Q: The target is an HTH araC/xylS-type domain-containing protein from Actinomycetes, possibly just one domain of it. Its sequence is: MQLAFRRHLDLTPMAYLRQVRLGRAHEDLLAGGGPVTSVAHRWGYAHAGRFAVDYRRAYGVPPSETLRKNT

The starting binder is a nanobody, numbered sequentially rather than by an antibody scheme: QVQLVESGGGLVQAGGSLRLSCAASGSTFGIAFRGWYRQAPGKQRELVATIYSDGITNYADSVKGRFTISRDNAKNTVYLQMNSLKPEDTAVYYCRHILRRGGGYLSYWGQGTQVTVSS

Here is the predicted structure of the unmutated complex.
């Protein structure tokens, strides 16, 4: 069983939704679609701080760094 | 290596419609972004539509409700349906793919296709 496939199968609905929303945010930031606060709000984060924590956990860098490196 | 080829641009009267296509060829694995941009004379290139990996879409406010991005993954093609066109939509339209490569990301752009909307 692939690690990514098993992780998907074991997620709660809310954890899966969070993962999907972070993926969309990642695509936005890669494409230069900022600012970071607008991206966070677009995908259901009321607070940019929570977004930054979840994003860094998923992608290893702050969201501002993804935006800066790809703009 | 990846090549993107846009088609479907042209001259159209205000209120009209055009459908743009972006056909990708080559090694297209690792897609991290697919979208359409436009650049009007004297302006910076702007993102107008994104189709995410899960099939959800997002649009610039200026085109929302009038433009629809879609995909046919079997054909490696992304589309932009443009309805209710206005003179301010006049621009060169570009498709962009961002692919994960070698621990980073590479951007590929189409050659651009001109859309001209006359009053």
């Amino acid at each position: 069983m692939q690690l990514a496939f098993r992780r998907h199968l074991d997620l709660t609905p809310m954890a899966y939704l969070r993962q999907v929303r972070l993926g969309r945010a990642h695509e936005d930031l890669l494409a230069g679609g900022g600012p970071v606060t607008s991206v966070a709000h677009r995908w259901g984060y009321a607070h940019a701080g929570r977004f930054a924590v979840d994003y860094r956990r998923a992608y290893g860098v702050p969201p501002s760094e993804t935006l800066r490196k790809n703009t | 290596q990846v090549q993107l080829v846009e088609s479907g641009g042209g001259l159209v009267q205000a209120g009209g419609s055009l459908r743009l296509s972006c056909a990708a060829s080559g090694s297209t694995f690792g897609i991290a972004f697919r979208g359409w941009y436009r650049q009007a004379p004297g302006k910076q290139r702007e993102l107008v539509a994104t189709i995410y990996s899960d099939g959800i879409t997002n649009y610039a406010d200026s085109v929302k409700g009038r433009f629809t991005i879609s995909r046919d993954n079997a054909k490696n093609t992304v589309y932009l349906q443009m309805n209710s066109l206005k003179p301010e939509d006049t621009a060169v339209y570009y498709c962009r793919h961002i692919l994960r490569r070698g621990g980073g990301y590479l951007s590929y752009w189409g050659q651009g296709t001109q859309v001209t909307v006359s009053s």

Where does it sit on the target?

A: On a helical surface that includes the target's charged R24, E27 and D28, nonpolar V20, L30 and A31, and the rings of H26 and W43. All structures and outcomes here are computed, with each effect resting on a model's assessment of the interface rather than a measurement.

Q: What does S53G/I98V do to the binder?

A: It is predicted to diminish binding sharply. S53 in CDR2 hydrogen-bonds to the target's E27 through both backbone and side chain, while I98 in CDR3 rests against the target's L30 and A31. Neither smaller replacement keeps a steady contact, and the nanobody shifts position. The starting sequence remains the working design.

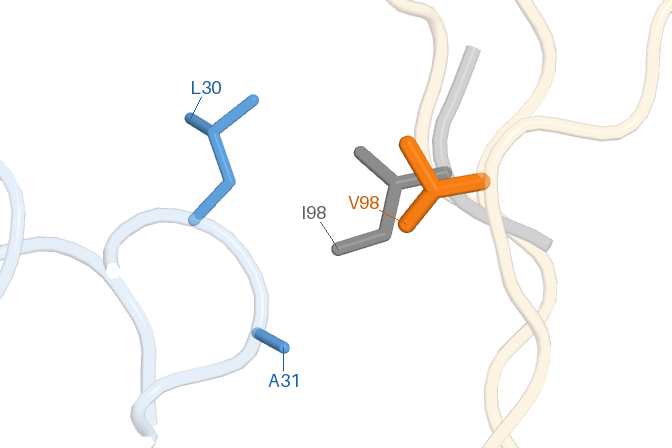
I98V beside the target's L30 and A31, with the old side chain gray, the new one orange and target residues blue. Here and below, any dashes link polar atoms that lie close in one sampled model; the description keeps to bonds found in a majority of the models.

Q: What about F33Y/I51L?

A: This pair is predicted to boost binding and becomes the working design. In CDR1, Y33 covers the target's E27 and A31 as phenylalanine did, and position 51 in CDR2 still only grazes E27. The binder's R96 gains packing against A31, while its Y105 loses the target's H26. These contacts don't clearly explain the gain.

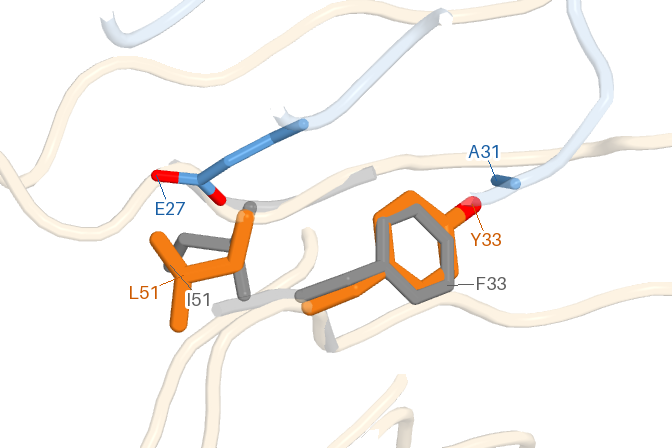
F33Y/I51L near the target's E27 and A31.

Q: How does N58Y/R96M fare?

A: It is predicted to diminish binding greatly, so it is dropped. Y58 in CDR2 lies against the target's R42, which asparagine hardly reached. M96 in CDR3 still touches the target's A31 but cannot donate arginine's hydrogen bond to that backbone. Losing this bond may outweigh the new packing.

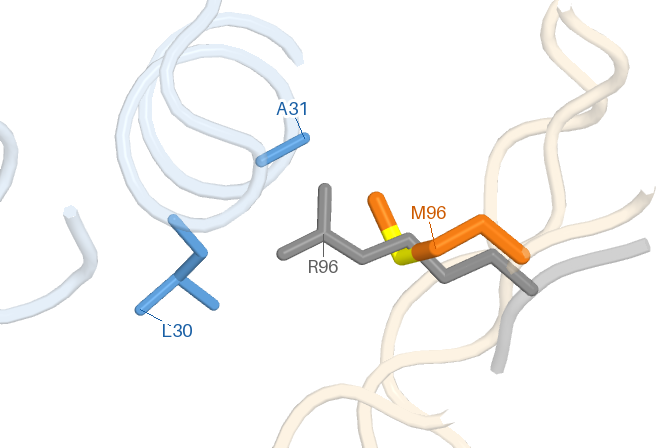
R96M with the target's L30 and A31.

Q: And Y33I/D54V?

A: A steep fall in binding is predicted, with no reliable placement of the nanobody. The variant removes the ring over the target's E27 and A31, along with the salt bridge from D54 in CDR2 to the target's R24. Valine has no charge to pair with arginine, though either substitution could be responsible.

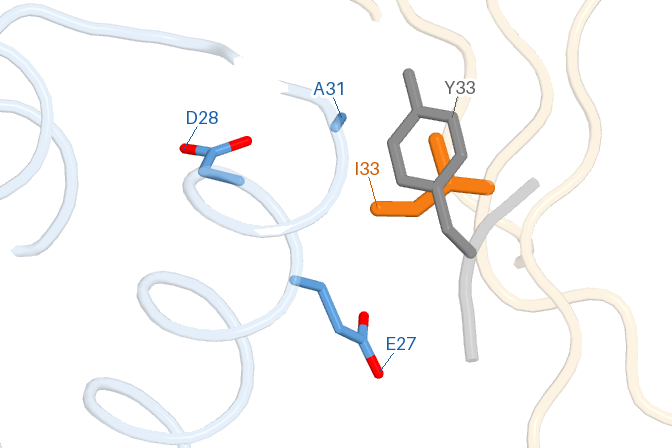
Y33I near the target's E27, D28 and A31.

Q: What happens with F29S/I56S?

A: Predicted binding is about the same, and the working design stays. Position 29 in CDR1 has no lasting target contact either way. In CDR2, S56 trades isoleucine's packing against the target's R24 for a hydrogen bond to it, and the binder's Y105 regains its bond to H26. Position 56 appears to accept a polar residue.

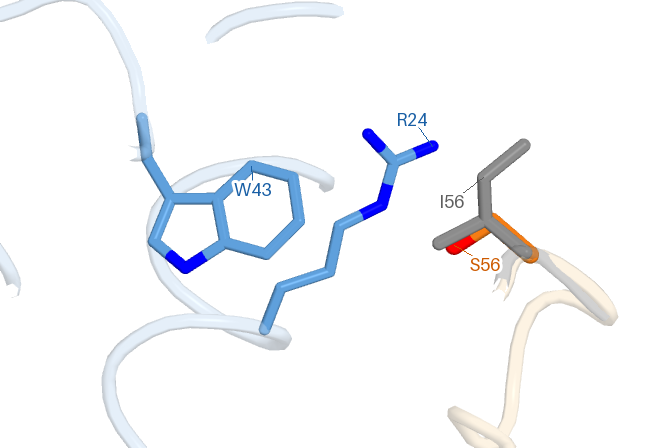
I56S beside the target's R24 and W43.

Q: What does Y52T/Y105S do?

A: It is predicted to diminish binding severely. Y52 in CDR2 nestles among the target's R24, E27, D28 and W43 and hydrogen-bonds to D28, while Y105 in CDR3 leans on the target's L30. The replacements keep hydroxyls but probably lack the reach and surface of the rings, and no dependable binding arrangement emerges.

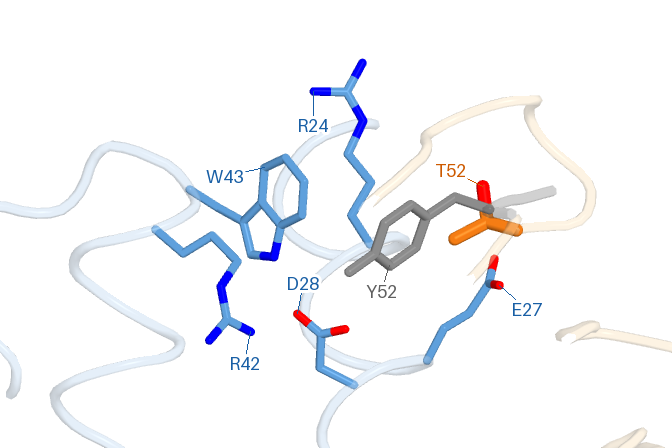
Y52T laid onto the earlier design's pose, with the target's R24, E27, D28 and W43.

Q: How about D54Y/I56Q?

A: The variant is predicted to diminish binding markedly and is set aside. Y54 touches the target's V20 but gives up the salt bridge to R24. Q56 hydrogen-bonds to R24 and packs against it and W43, and the binder's Y105 recovers H26. Since position 56 tolerates polar serine, the lost charge pair is the likelier cause.

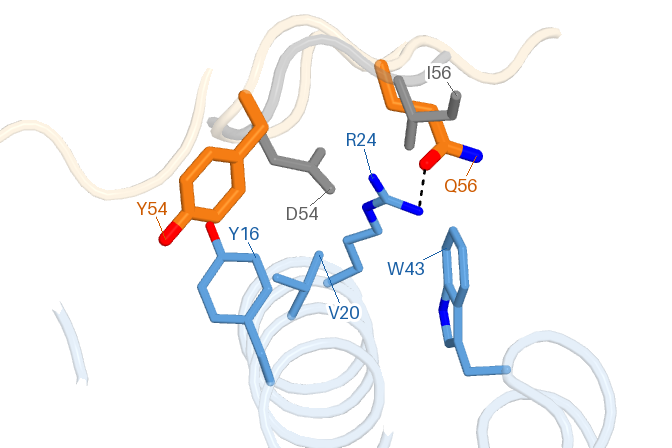
D54Y/I56Q near the target's V20, R24 and W43.

Q: What does S53G/I98V do now that the binder carries F33Y/I51L?

A: Again it is predicted to diminish binding sharply, this time leaving the nanobody's position uncertain. Glycine lacks the hydroxyl that bonds to the target's E27, and valine offers less surface to L30 and A31. Their separate costs remain unknown.

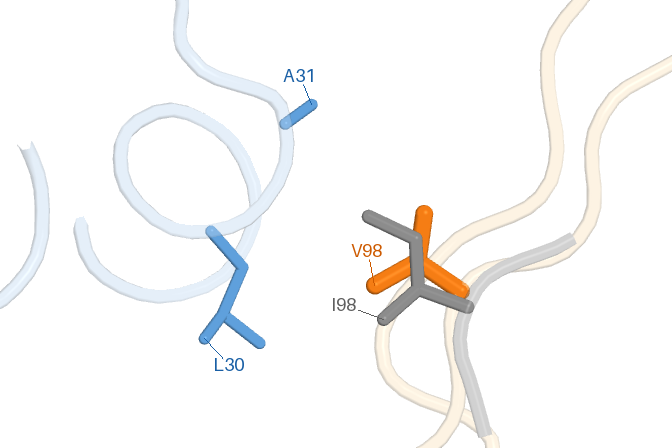
I98V laid onto the earlier design's pose, beside the target's L30 and A31.

Q: And A32E/Y52M?

A: Predicted binding drops heavily, and the complex cannot be modelled with confidence. The binder's A32 in CDR1 just brushes the target's E27 and L30, so glutamate could bring like charges together. Methionine at 52 lacks both tyrosine's flat ring and its hydroxyl for the target's D28.

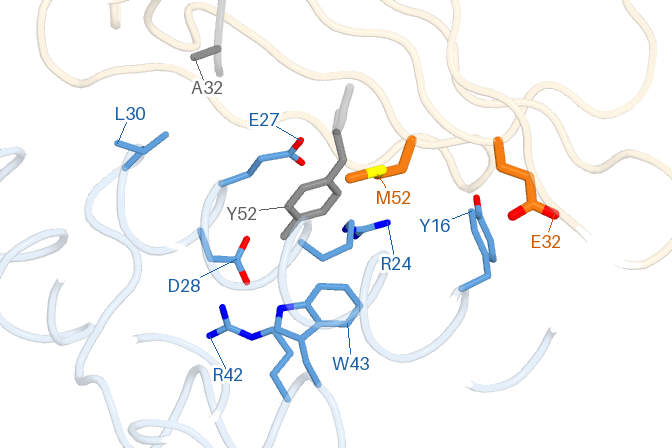
A32E/Y52M with the target's R24, E27, D28, L30 and W43.

Q: What comes of Y33M/D54G?

A: The pair is predicted to diminish binding greatly, with no trustworthy pose. A flexible chain replaces the ring over the target's E27 and A31, and glycine can neither pack against V20 and R24 as aspartate does nor form its salt bridge. Both losses may matter.

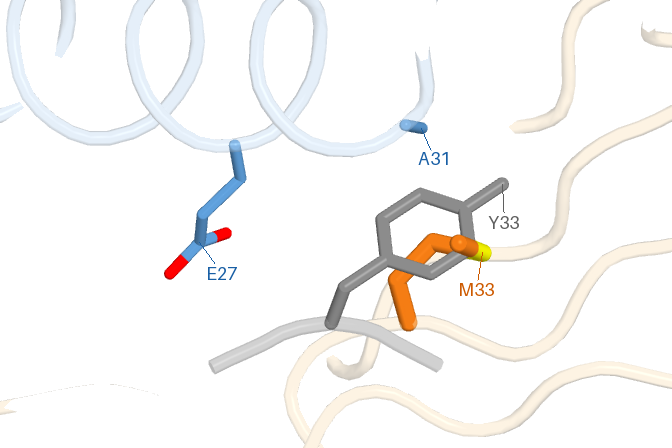
Y33M beside the target's E27 and A31.

Q: What about Y52R/Y105R?

A: A large loss of binding is predicted, and the nanobody finds no convincing position. Arginine at 52 might pair with the target's E27 or D28, but it would also approach the positive R24. At 105, a charged group presumably suits the target's nonpolar L30 less well than a ring.

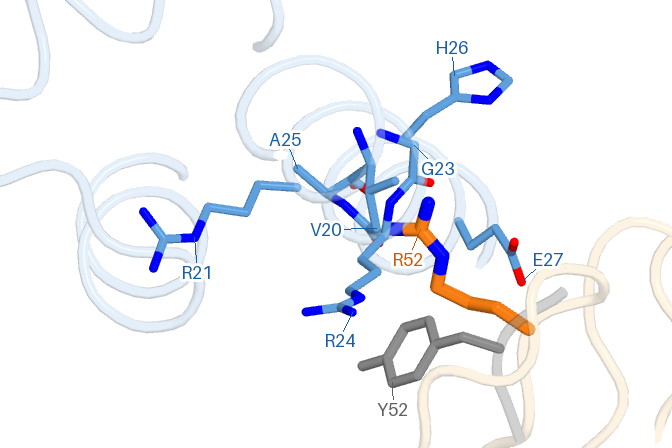
Y52R laid onto the earlier design's pose, near the target's R24, H26 and E27.

Q: How does Y52P/R96H turn out?

A: It is predicted to diminish binding severely, without a reliable structure. Proline cannot span the target's R24, D28 and W43 as tyrosine does, and may distort CDR2. Histidine may be too short to reach the backbone of the target's A31. The working design still carries only F33Y/I51L.

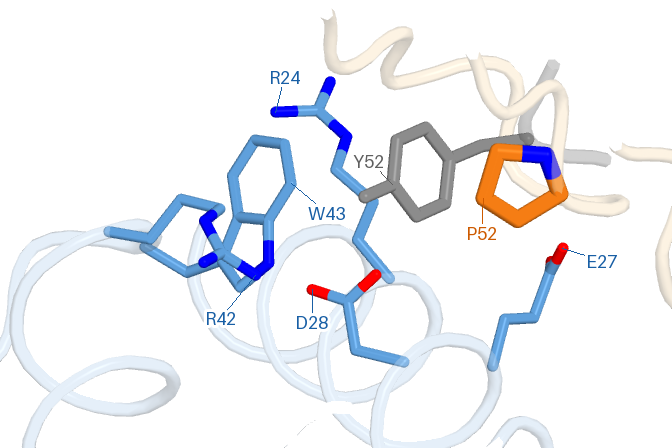
Y52P laid onto the earlier design's pose, with the target's R24, E27, D28 and W43.

Q: And S53T/I56F?

A: This variant is predicted to boost binding and becomes the working design. T53 keeps both hydrogen bonds to the target's E27 and adds packing, plausibly through its extra methyl group. F56 contacts the target's W43 as well as R24, and the binder's Y105 again bonds to and packs against H26. A fuller fit with the polar bonds intact may explain the gain, though neither substitution can be credited alone.

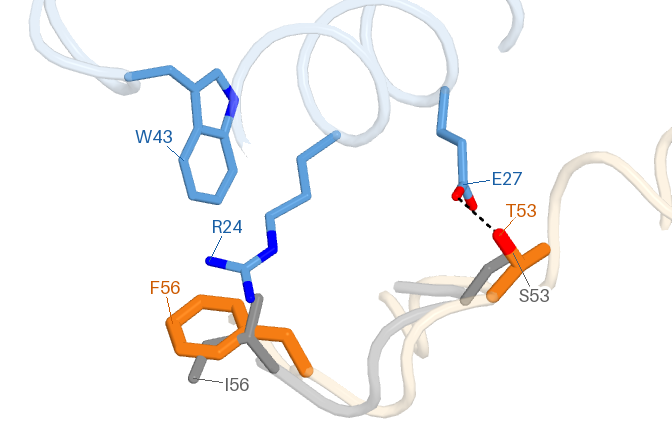
S53T/I56F beside the target's R24, E27 and W43.

Q: What does A32N/D54E do?

A: It is predicted to diminish binding strongly and is not kept. N32, like alanine, only skims the target's E27 and L30. E54 retains the salt bridge to the target's R24 and touches V20, but its longer chain puts negative charge near E27, and the binder's T53 loses its packing there. Placement of the charge may matter as much as its sign.

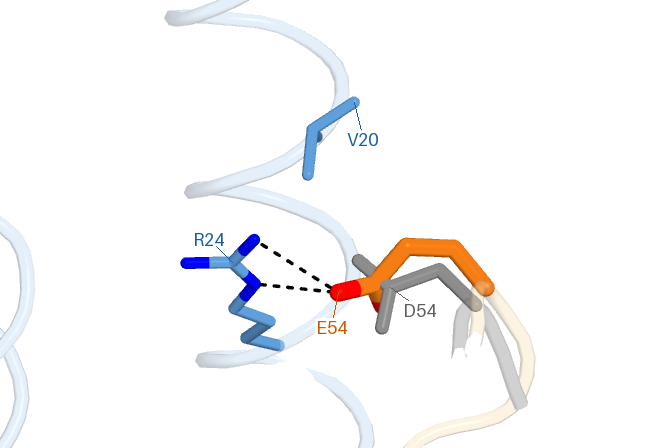
D54E with the target's V20 and R24.

Q: What about Y33R/T53M?

A: Binding is predicted to fall steeply, and the pose becomes uncertain. Although arginine could complement the target's E27, it replaces the ring lying over E27 and A31. Methionine is bulkier than threonine and has no hydroxyl for E27, so the variant probably disturbs that contact from two sides.

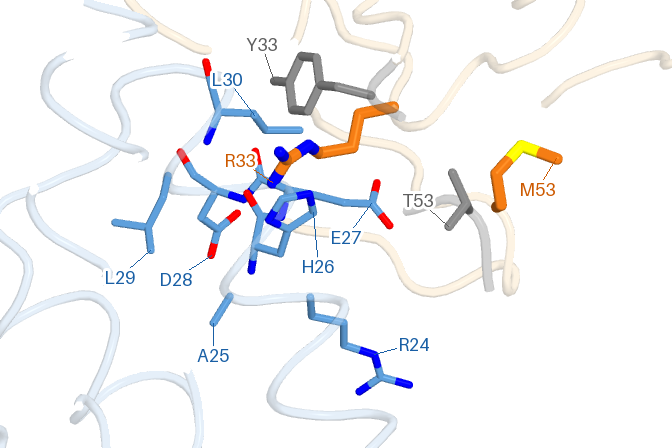
Y33R/T53M laid onto the earlier design's pose, near the target's R24, E27, D28 and L30.

Q: How does Y52W/Y105N fare?

A: It is predicted to diminish binding greatly, with no credible placement. Tryptophan is aromatic but larger, and lacks the hydroxyl that bonds to the target's D28. Asparagine likely cannot both reach the target's H26 and cover L30 as the binder's Y105 does.

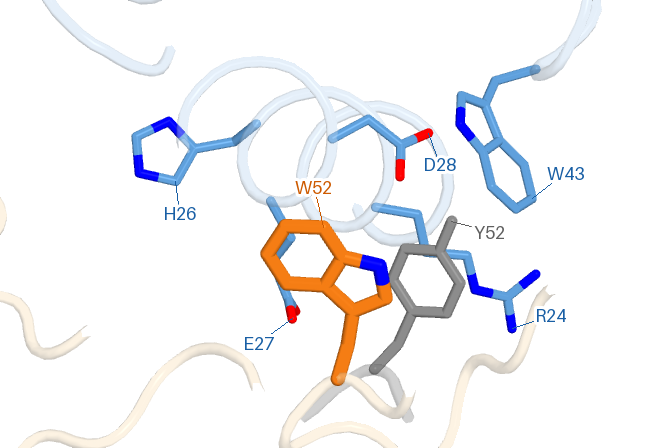
Y52W laid onto the earlier design's pose, with the target's R24, E27, D28 and W43.

Q: And Y33F/F56H?

A: Predicted binding is essentially unchanged, so the working design stands. F33 still covers the target's E27 and A31, and H56 still lies against its R24 and W43. This suggests that the hydroxyl at 33 is dispensable and that a more polar ring serves at 56.

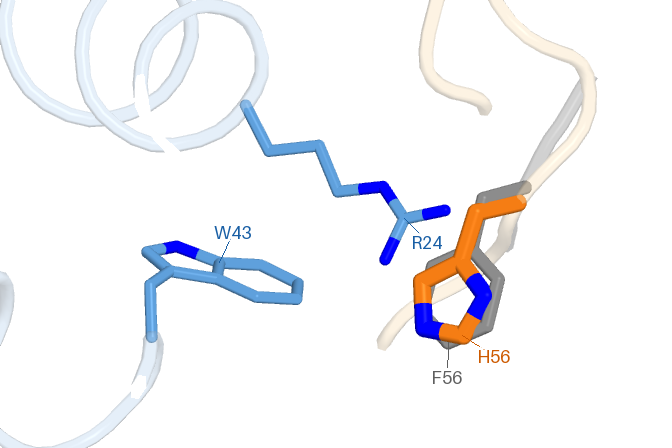
F56H beside the target's R24 and W43.

Q: Which design is best overall?

A: The one carrying F33Y/I51L/S53T/I56F, which has a confidently modelled interface and is predicted to bind better than the start: QVQLVESGGGLVQAGGSLRLSCAASGSTFGIAYRGWYRQAPGKQRELVATLYTDGFTNYADSVKGRFTISRDNAKNTVYLQMNSLKPEDTAVYYCRHILRRGGGYLSYWGQGTQVTVSS

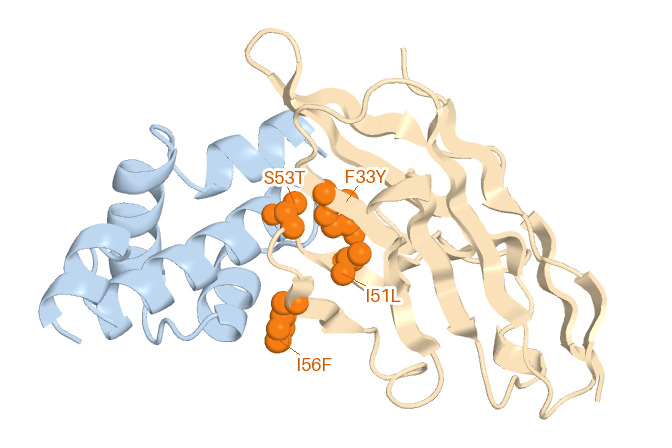
The whole final complex, with the target pale blue, the binder pale orange and side chains that differ from the start as orange spheres.

Q: What does this target want from a binder?

A: The predictions favor a CDR2 fitted to the target's charged patch: tyrosine at 52 bonding to D28 and touching W43, threonine or serine at 53 bonding to E27, and aspartate at 54 pairing with R24. Position 56 is more forgiving, with phenylalanine or histidine covering R24 and W43.

Around the target's H26, L30 and A31, they favor tyrosine or phenylalanine at binder position 33, arginine at 96 for the backbone hydrogen bond, isoleucine at 98 and tyrosine at 105.

They argue against removing those rings, losing the salt bridge or the bonds to E27 and A31, and placing negative charge close to E27. Because substitutions come in pairs, each single-position preference is an inference.